Interviewer: The target is the recombination protein NinB from Pseudomonadota, possibly just one domain of it: MSYPKYFLRSPDIRARASLLVASLPVDQDKPLVIEIKELTRTLAQNALFWAVMTDIAEQVVWHGRKLAKEDWKNVLSAALYQQDVVPNIDGNGFVVLGKSTSKMSVREMRDLIELAQSFGAQQGVKFGDESRRGFDWVAAYGRAAA

The starting design is a minibinder of 76 residues: MTPEERERFDRAVRFLLVYARLRARNFAYKRGLPEDDVEFFDYSVEHSPPPDNIVSVTVRFRLGGEYYQITASMVL

A model of the two together, with the target as the first chain:
Amino acid sequence: MSYPKYFLRSPDIRARASLLVASLPVDQDKPLVIEIKELTRTLAQNALFWAVMTDIAEQVVWHGRKLAKEDWKNVLSAALYQQDVVPNIDGNGFVVLGKSTSKMSVREMRDLIELAQSFGAQQGVKFGDESRRGFDWVAAYGRAAA
Amino acid sequence: MTPEERERFDRAVRFLLVYARLRARNFAYKRGLPEDDVEFFDYSVEHSPPPDNIVSVTVRFRLGGEYYQITASMVL
Repeated sequence: MSYPKYFLRSPDIRARASLLVASLPVDQDKPLVIEIKELTRTLAQNALFWAVMTDIAEQVVWHGRKLAKEDWKNVLSAALYQQDVVPNIDGNGFVVLGKSTSKMSVREMRDLIELAQSFGAQQGVKFGDESRRGFDWVAAYGRAAA
Repeated sequence: MTPEERERFDRAVRFLLVYARLRARNFAYKRGLPEDDVEFFDYSVEHSPPPDNIVSVTVRFRLGGEYYQITASMVL
């Protein structure tokens, strides 16, 4: 079971985080660790990007398939950035080597996030709060569909 | 065109504009130029009717004294 990550953007989120902390077990031998970090630009971009990938992966059927979020990262990054291609072991095909998000610059991640948000909007994806940051949802969706 | 069809078309055009402009900025990056050097000055939209039903957006830009265009397309 993974524990949720909280971004303390509002008093409501802070309240939910406090309730979770109050419910956590205490154990002298195997304690849980709570770590508080300032939100850096790189951490913020990575969190936003993967939230967007999660929402797309959960909601989009792409050519008859639901792809995992890692597959969506590769599909969308390939639209902007050159991918390496190597022969497979049998020599009868090729493997596309996906670019790791950890190796993308701040500029590259910014552009990929903008593409991903715009793509999801075009596909009718309902984005969560973290997936919406920095995107003009009114311009992308207009008013709610009638 | 129904309101739903119009909305899909509008969403597609918005997405393709974003996509084509991002490709233009990446084009400048690959040539070792700043993205701010890309000067968009026009775009056009084309819609091929059924059965193809393809929408295409072409952005036109200047970079380093040269003129370029990039077309992004999708099926509605």

Where do they meet?

Designer: Mostly along the binder's first helix. Its Phe15, Val18, Tyr19 and Leu22 cover a largely helical site, where the target's Ala79, Leu80, Leu115 and Phe119 offer nonpolar surface. Around these lie the target's charged Arg107, Arg110, Asp111 and Glu114 and its polar Ser118 and Gln122. All the structures and binding effects here come from computation, not experiment.

Interviewer: What happens with leucine 22 to valine, in that helix?

Designer: Predicted affinity falls. Leu22 touches the target's Leu80, Asp111, Glu114 and Leu115, whereas valine reaches only Leu80 and Asp111. The binder's Asn26 also loses its hydrogen bond to the target's Leu80 backbone. Valine is probably too short to fill the space.

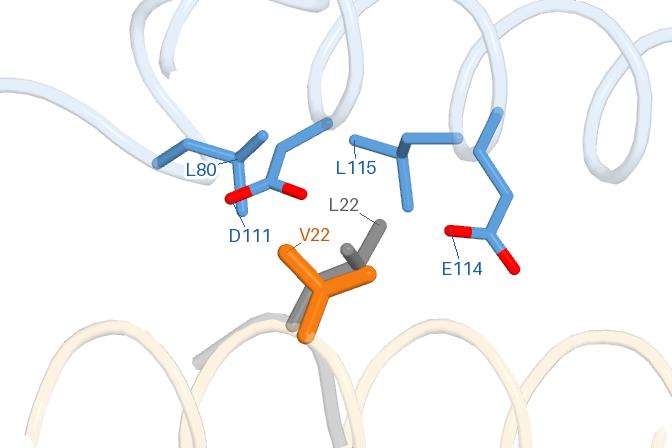
Leucine 22 to valine, with the old side chain gray, the new one orange, and the target's Leu80, Asp111, Glu114 and Leu115 blue. Here and below, any dashes link polar atoms that lie close in one sampled model; the discussion ignores those that don't recur across predictions.

Interviewer: And leucine 22 to lysine?

Designer: Predicted affinity falls steeply. This candidate has no reliably modelled binding arrangement, so I cannot describe new contacts. The target's Asp111 and Glu114 might seem inviting for lysine, but putting a charge beside its Leu80 and Leu115 is probably costly.

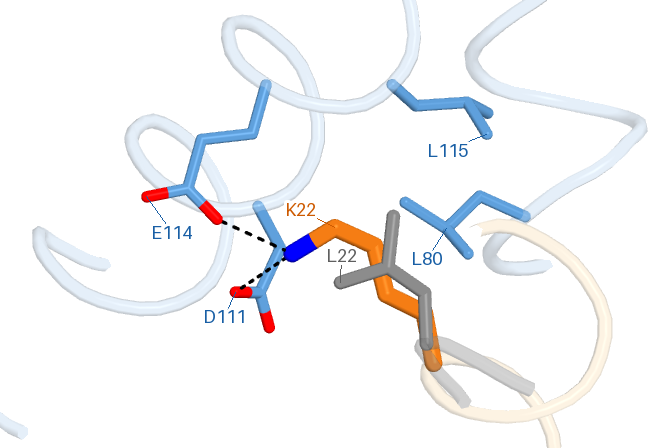
Leucine 22 to lysine, with the target's Leu80, Asp111, Glu114 and Leu115.

Interviewer: What about tyrosine 19 to leucine, a turn earlier?

Designer: That is predicted to be helpful, and it becomes the best design so far. Leucine rests against the target's Ala79 and Leu115, as tyrosine does. The gains are elsewhere: the binder's Arg23 hydrogen bonds to the target's Ala79 backbone, while its Asn26 hydrogen bonds to the target's Arg107, which its Glu35 now leans against. A more compact hydrophobic side chain may let the helix settle better.

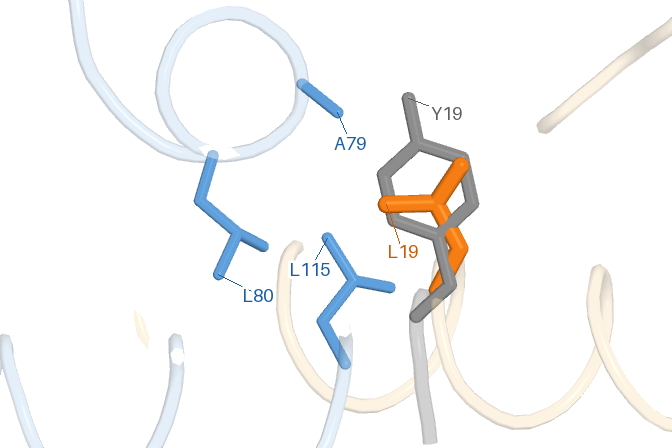
Tyrosine 19 to leucine, with the target's Ala79, Leu80 and Leu115.

Interviewer: How does glutamate 35 to tyrosine fare, in a binder loop?

Designer: Predicted affinity is about level, so glutamate stays. It forms salt bridges with the target's Arg107 and Arg110, but sits near the like-charged Asp111. Tyrosine gives up the bridges, lies against Arg107 and Asp111, and hydrogen bonds to Asp111. The lost attraction and relieved repulsion may roughly cancel.

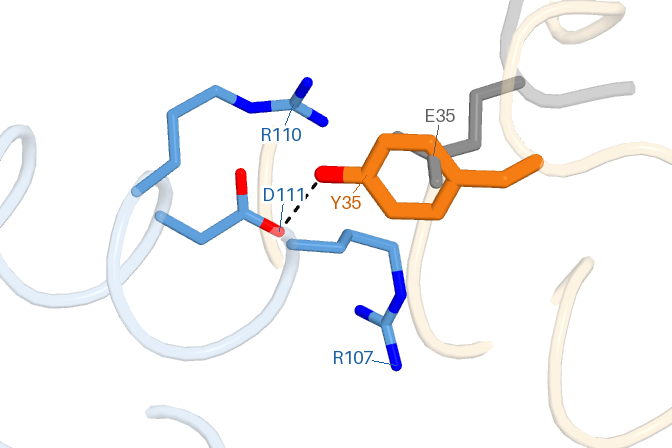
Glutamate 35 to tyrosine, with the target's Arg107, Arg110 and Asp111.

Interviewer: And methionine 74 to glutamine, on the binder's third strand?

Designer: Predicted affinity rises, and the substitution joins Leu19 in the best design so far. Methionine simply rests against the target's Gln122, while glutamine hydrogen bonds to it. An amide can both donate and accept hydrogen bonds, which plausibly makes it a better partner for another amide.

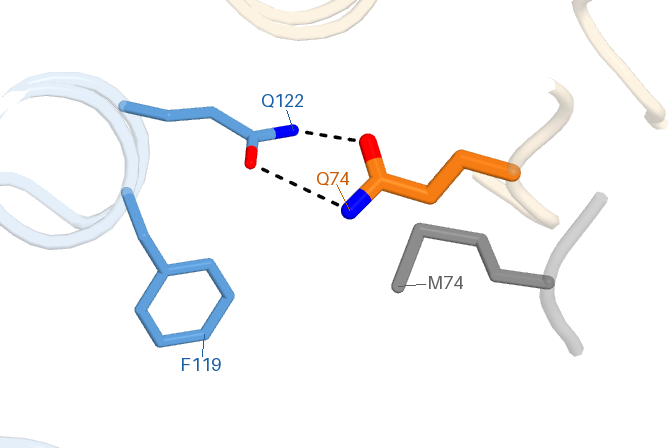
Methionine 74 to glutamine, with the target's Phe119 and Gln122.

Interviewer: What does aspartate 42 to glycine do, on the first strand?

Designer: It is predicted to be harmless, though no improvement, and is not kept. Neither residue has a lasting contact with the target, so removing this charge seems to matter little.

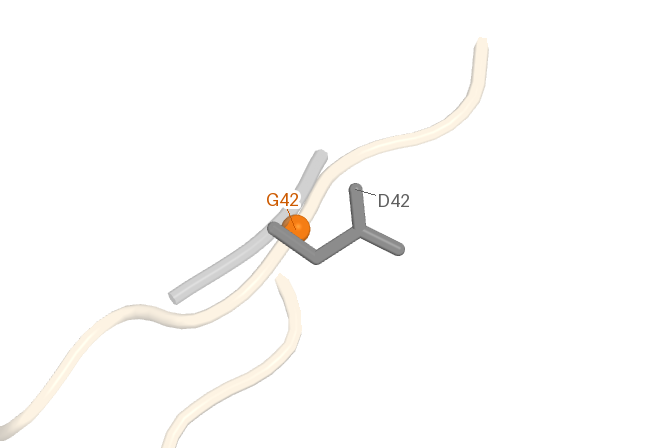
Aspartate 42 to glycine, with no target residue near enough to draw.

Interviewer: And arginine 14 to alanine, back in the first helix?

Designer: Predicted affinity hardly moves, and arginine stays. Although it belongs to the binding helix, it makes no consistent contact with the target, and neither does alanine.

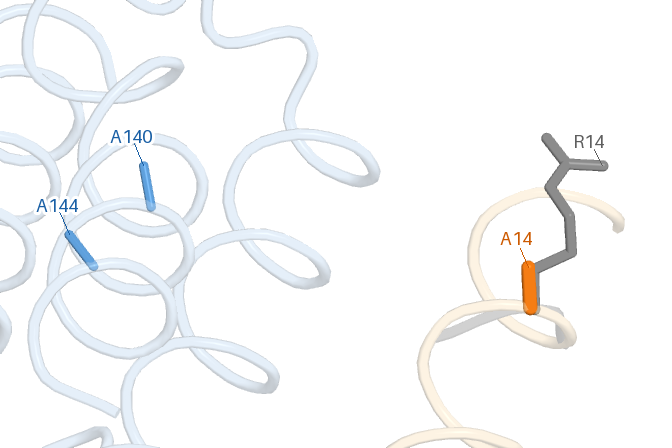
Arginine 14 to alanine, with the target's Ala140 and Ala144.

Interviewer: What about arginine 60 to tyrosine, on the second strand?

Designer: This substitution is predicted to be harmful. Neither side chain engages the target in a sustained way, so the contacts do not explain the loss.

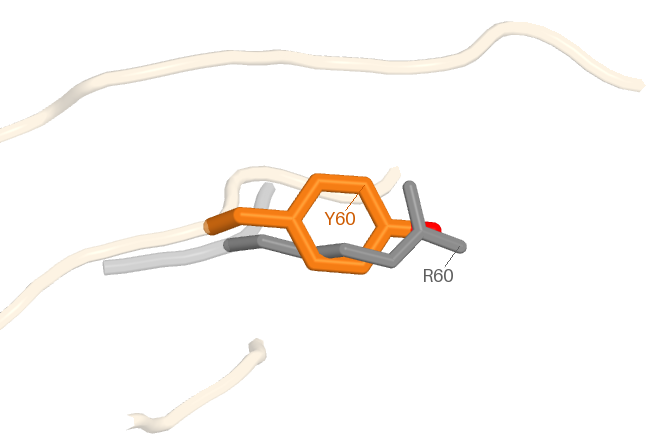
Arginine 60 to tyrosine, with no target residue near enough to draw.

Interviewer: How about tyrosine 29 to valine, further along the first helix?

Designer: Predicted affinity rises, so the best design so far now carries Val29 alongside Leu19 and Gln74. Both tyrosine and valine sit against the target's Arg107, leaving no obvious explanation in the contacts. Perhaps a small nonpolar group fits beside that arginine more easily than a large ring.

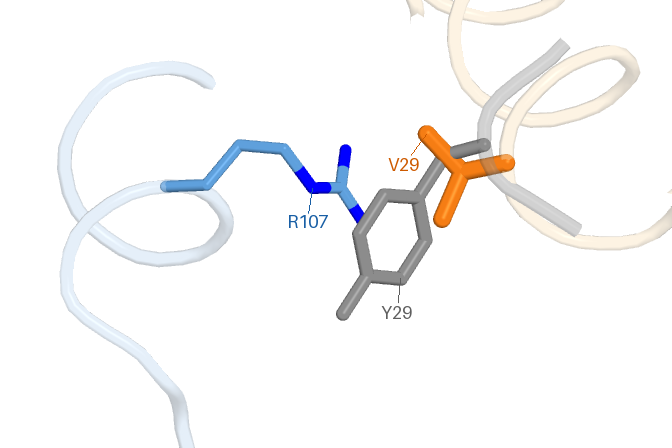
Tyrosine 29 to valine, with the target's Arg107.

Interviewer: On that design, what does leucine 22 to glutamate do?

Designer: It is predicted to be very harmful. Glutamate still touches the target's Leu80 and Asp111, but loses Leu115 and brings a negative charge close to Asp111 and Glu114. The binder's Val18 picks up contact with Leu115, apparently too little to compensate. Repulsion probably adds to the price of replacing a hydrophobic side chain.

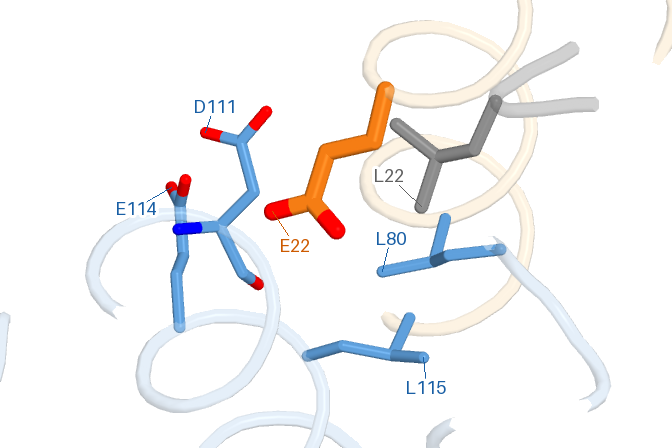
Leucine 22 to glutamate, with the target's Leu80, Asp111, Glu114 and Leu115.

Interviewer: And arginine 60 to tyrosine, now with Val29 present?

Designer: Predicted affinity falls again, this time by a wide margin. There is still no persistent target contact for either residue. An effect on the binder's own fold is possible, but that is conjecture.

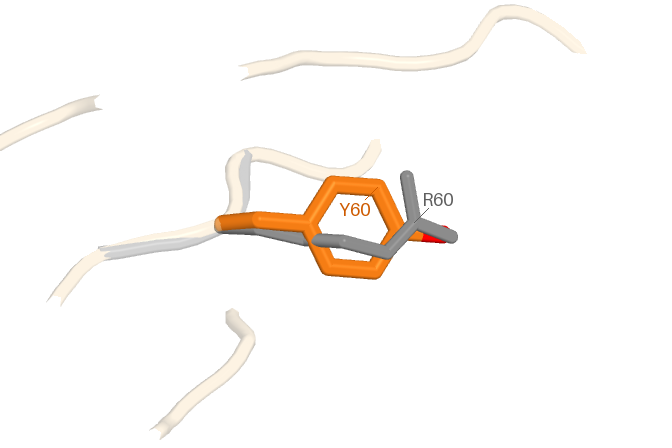
Arginine 60 to tyrosine, with the old binder overlaid on the new pose and no target residue near enough to draw.

Interviewer: What comes of asparagine 26 to tryptophan, in the first helix?

Designer: A large fall in predicted affinity. Asn26 hydrogen bonds to the target's Leu80 backbone and to Arg107. Tryptophan abandons those bonds, lying against the target's Tyr81, Arg107 and Glu108 and hydrogen bonding to Asp111. The binder's Glu35 also gains a salt bridge with Arg107. These additions seem a poor exchange for a small, well-placed amide.

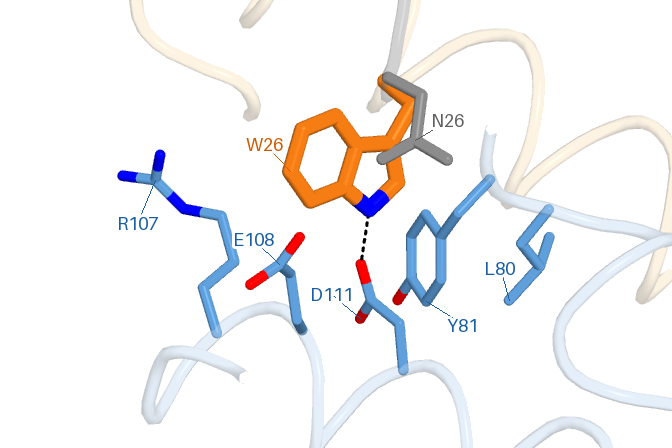
Asparagine 26 to tryptophan, with the target's Leu80, Tyr81, Arg107, Glu108 and Asp111.

Interviewer: And leucine 19 to serine?

Designer: Predicted affinity falls sharply. Leucine covers the target's Ala79 and Leu115, while serine only grazes Leu80 and Leu115. The binder's Arg23 loses its bond to the Ala79 backbone, although Asn26 gains contact with the target's Tyr81. So smaller is not automatically better here: the position appears to need enough hydrophobic bulk to cover the patch.

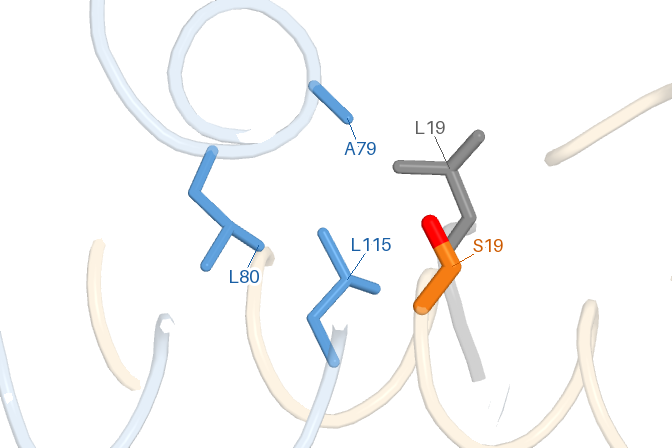
Leucine 19 to serine, with the target's Ala79, Leu80 and Leu115.

Interviewer: How does asparagine 26 to phenylalanine fare?

Designer: It is predicted to be harmful. The ring meets the target's Tyr81 but cannot make asparagine's hydrogen bonds to the Leu80 backbone and Arg107. Both aromatic substitutions lose these bonds, which suggests they are worth more than added surface.

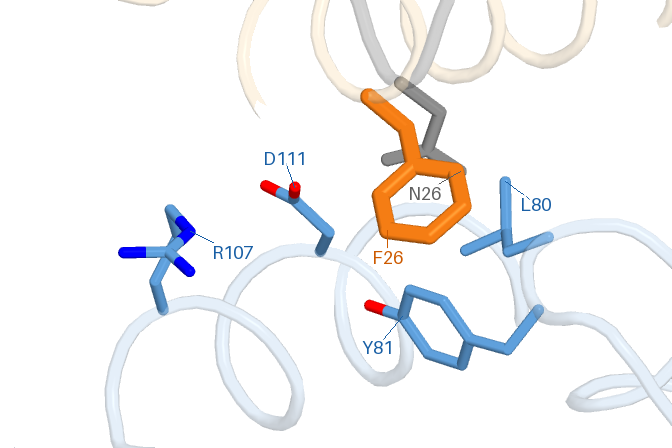
Asparagine 26 to phenylalanine, with the target's Leu80, Tyr81, Arg107 and Asp111.

Interviewer: What about arginine 11 to lysine, early in the helix?

Designer: That is predicted to be harmless, with no real gain, so arginine remains. Both long, positively charged side chains lie against the target's Gln122, and this contact does not seem to need arginine's particular tip.

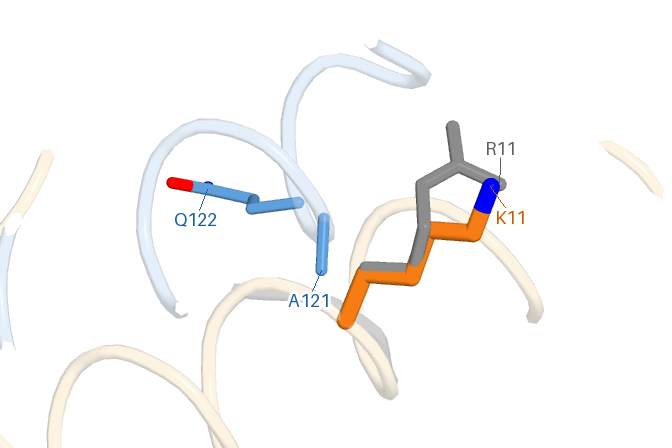
Arginine 11 to lysine, with the target's Ala121 and Gln122.

Interviewer: And leucine 22 to methionine?

Designer: Predicted affinity falls. Methionine keeps leucine's contacts with the target's Leu80, Asp111 and Leu115, and reaches Glu114 too. Meanwhile the binder's Val18 loses touch with Glu114, and its Glu35 gains a salt bridge with the target's Arg107. The contacts alone do not account for the outcome; leucine's branched shape may fit better than a flexible chain.

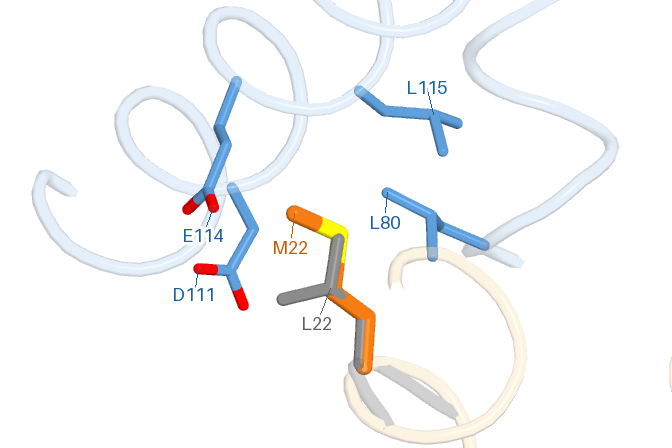
Leucine 22 to methionine, with the old binder overlaid on the new pose and the target's Leu80, Asp111, Glu114 and Leu115.

Interviewer: What does valine 18 to alanine do, in the same helix?

Designer: The substitution is predicted to be strongly harmful. Valine nestles against the target's Glu114 and Ser118, but alanine only brushes Ser118. Trimming the side chain probably leaves a gap, a reminder that close packing can matter against polar residues too.

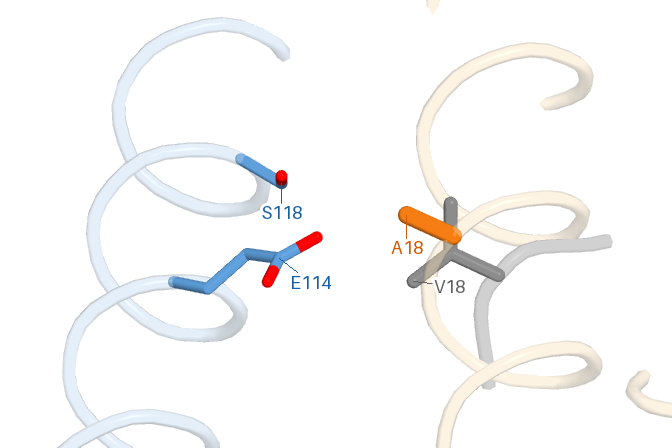
Valine 18 to alanine, with the target's Glu114 and Ser118.

Interviewer: And valine 29 to arginine?

Designer: Predicted affinity falls. Valine rests on the target's Arg107. The new arginine forms a salt bridge with the target's Asp111, as does the binder's Arg25, but it also brings positive charge near the target's Arg107 and Arg110. The binder's Asn26 loses its hydrogen bond to Arg107, and Glu35 no longer leans against that residue. Repulsion and disturbed neighbours likely outweigh the new bridges.

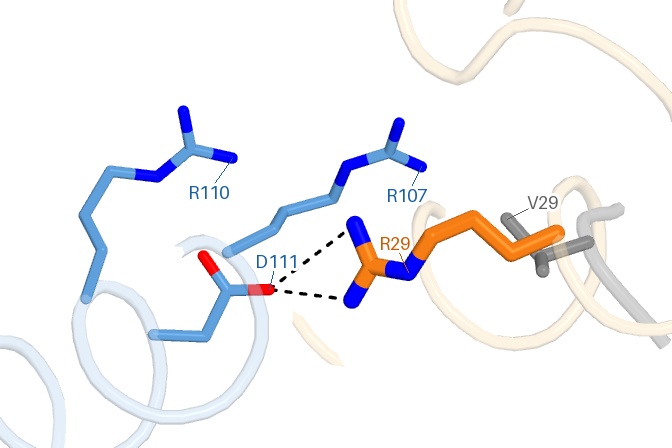
Valine 29 to arginine, with the target's Arg107, Arg110 and Asp111.

Interviewer: What about phenylalanine 15 to tyrosine, also in the first helix?

Designer: It is predicted to be harmful. Either ring touches the target's Leu115, Ser118, Phe119 and Gln122, so the contacts give no direct reason. Tyrosine's hydroxyl may be awkward to accommodate without a hydrogen-bonding partner.

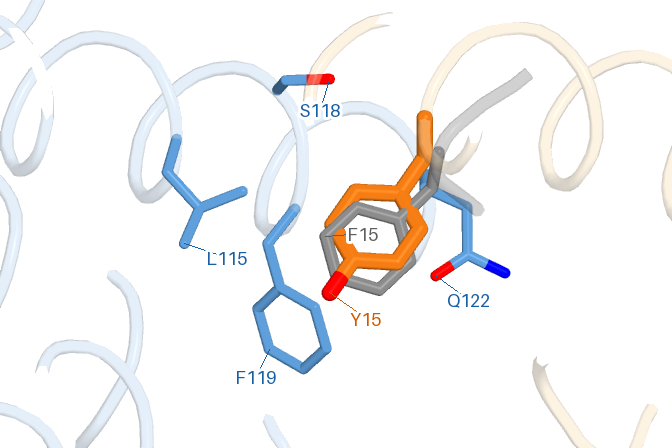
Phenylalanine 15 to tyrosine, with the target's Leu115, Ser118, Phe119 and Gln122.

Interviewer: Which design comes out best overall?

Designer: The one combining tyrosine 19 to leucine, methionine 74 to glutamine and tyrosine 29 to valine. Its predicted affinity is far above that of the starting design, and its interface is modelled with confidence. Its sequence is: MTPEERERFDRAVRFLLVLARLRARNFAVKRGLPEDDVEFFDYSVEHSPPPDNIVSVTVRFRLGGEYYQITASQVL

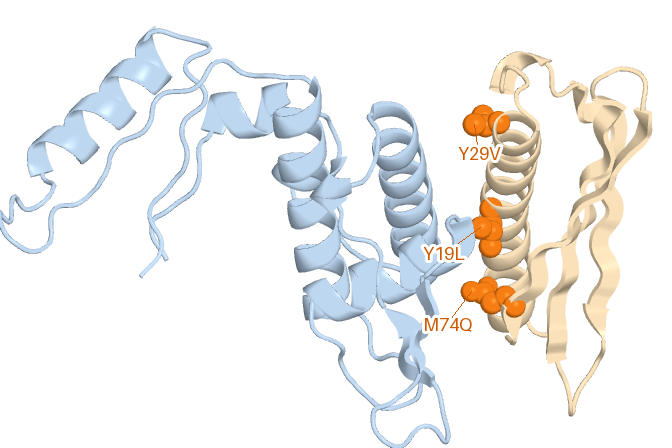
The final complex, with the target pale blue, the binder pale orange, and the substituted Leu19, Val29 and Gln74 side chains as orange spheres.

Interviewer: So what does this target want from a binder?

Designer: The predictions favor a helix with closely fitted hydrophobic side chains: Phe15 against the target's Leu115 and Phe119, Val18 against Glu114 and Ser118, Leu19 against Ala79 and Leu115, and Leu22 against Leu80 and Leu115. Further along, they favor a compact, nonpolar Val29 beside the target's Arg107.

Around that core, they favor well-placed amides, with the binder's Asn26 bonding to the target's Leu80 backbone and Arg107, and its Gln74 to the target's Gln122. The binder's Arg23 also bonds to the target's Ala79 backbone, though no substitution tests it. Binder positions 11, 14, 35 and 42 tolerate the alternatives tried.

The predictions argue against either charge at binder position 22, or even valine or methionine there. They also disfavor shrinking Val18 to alanine or Leu19 to serine, aromatic rings at 26, arginine at 29, and tyrosine at 15 or, for reasons the contacts leave open, at 60.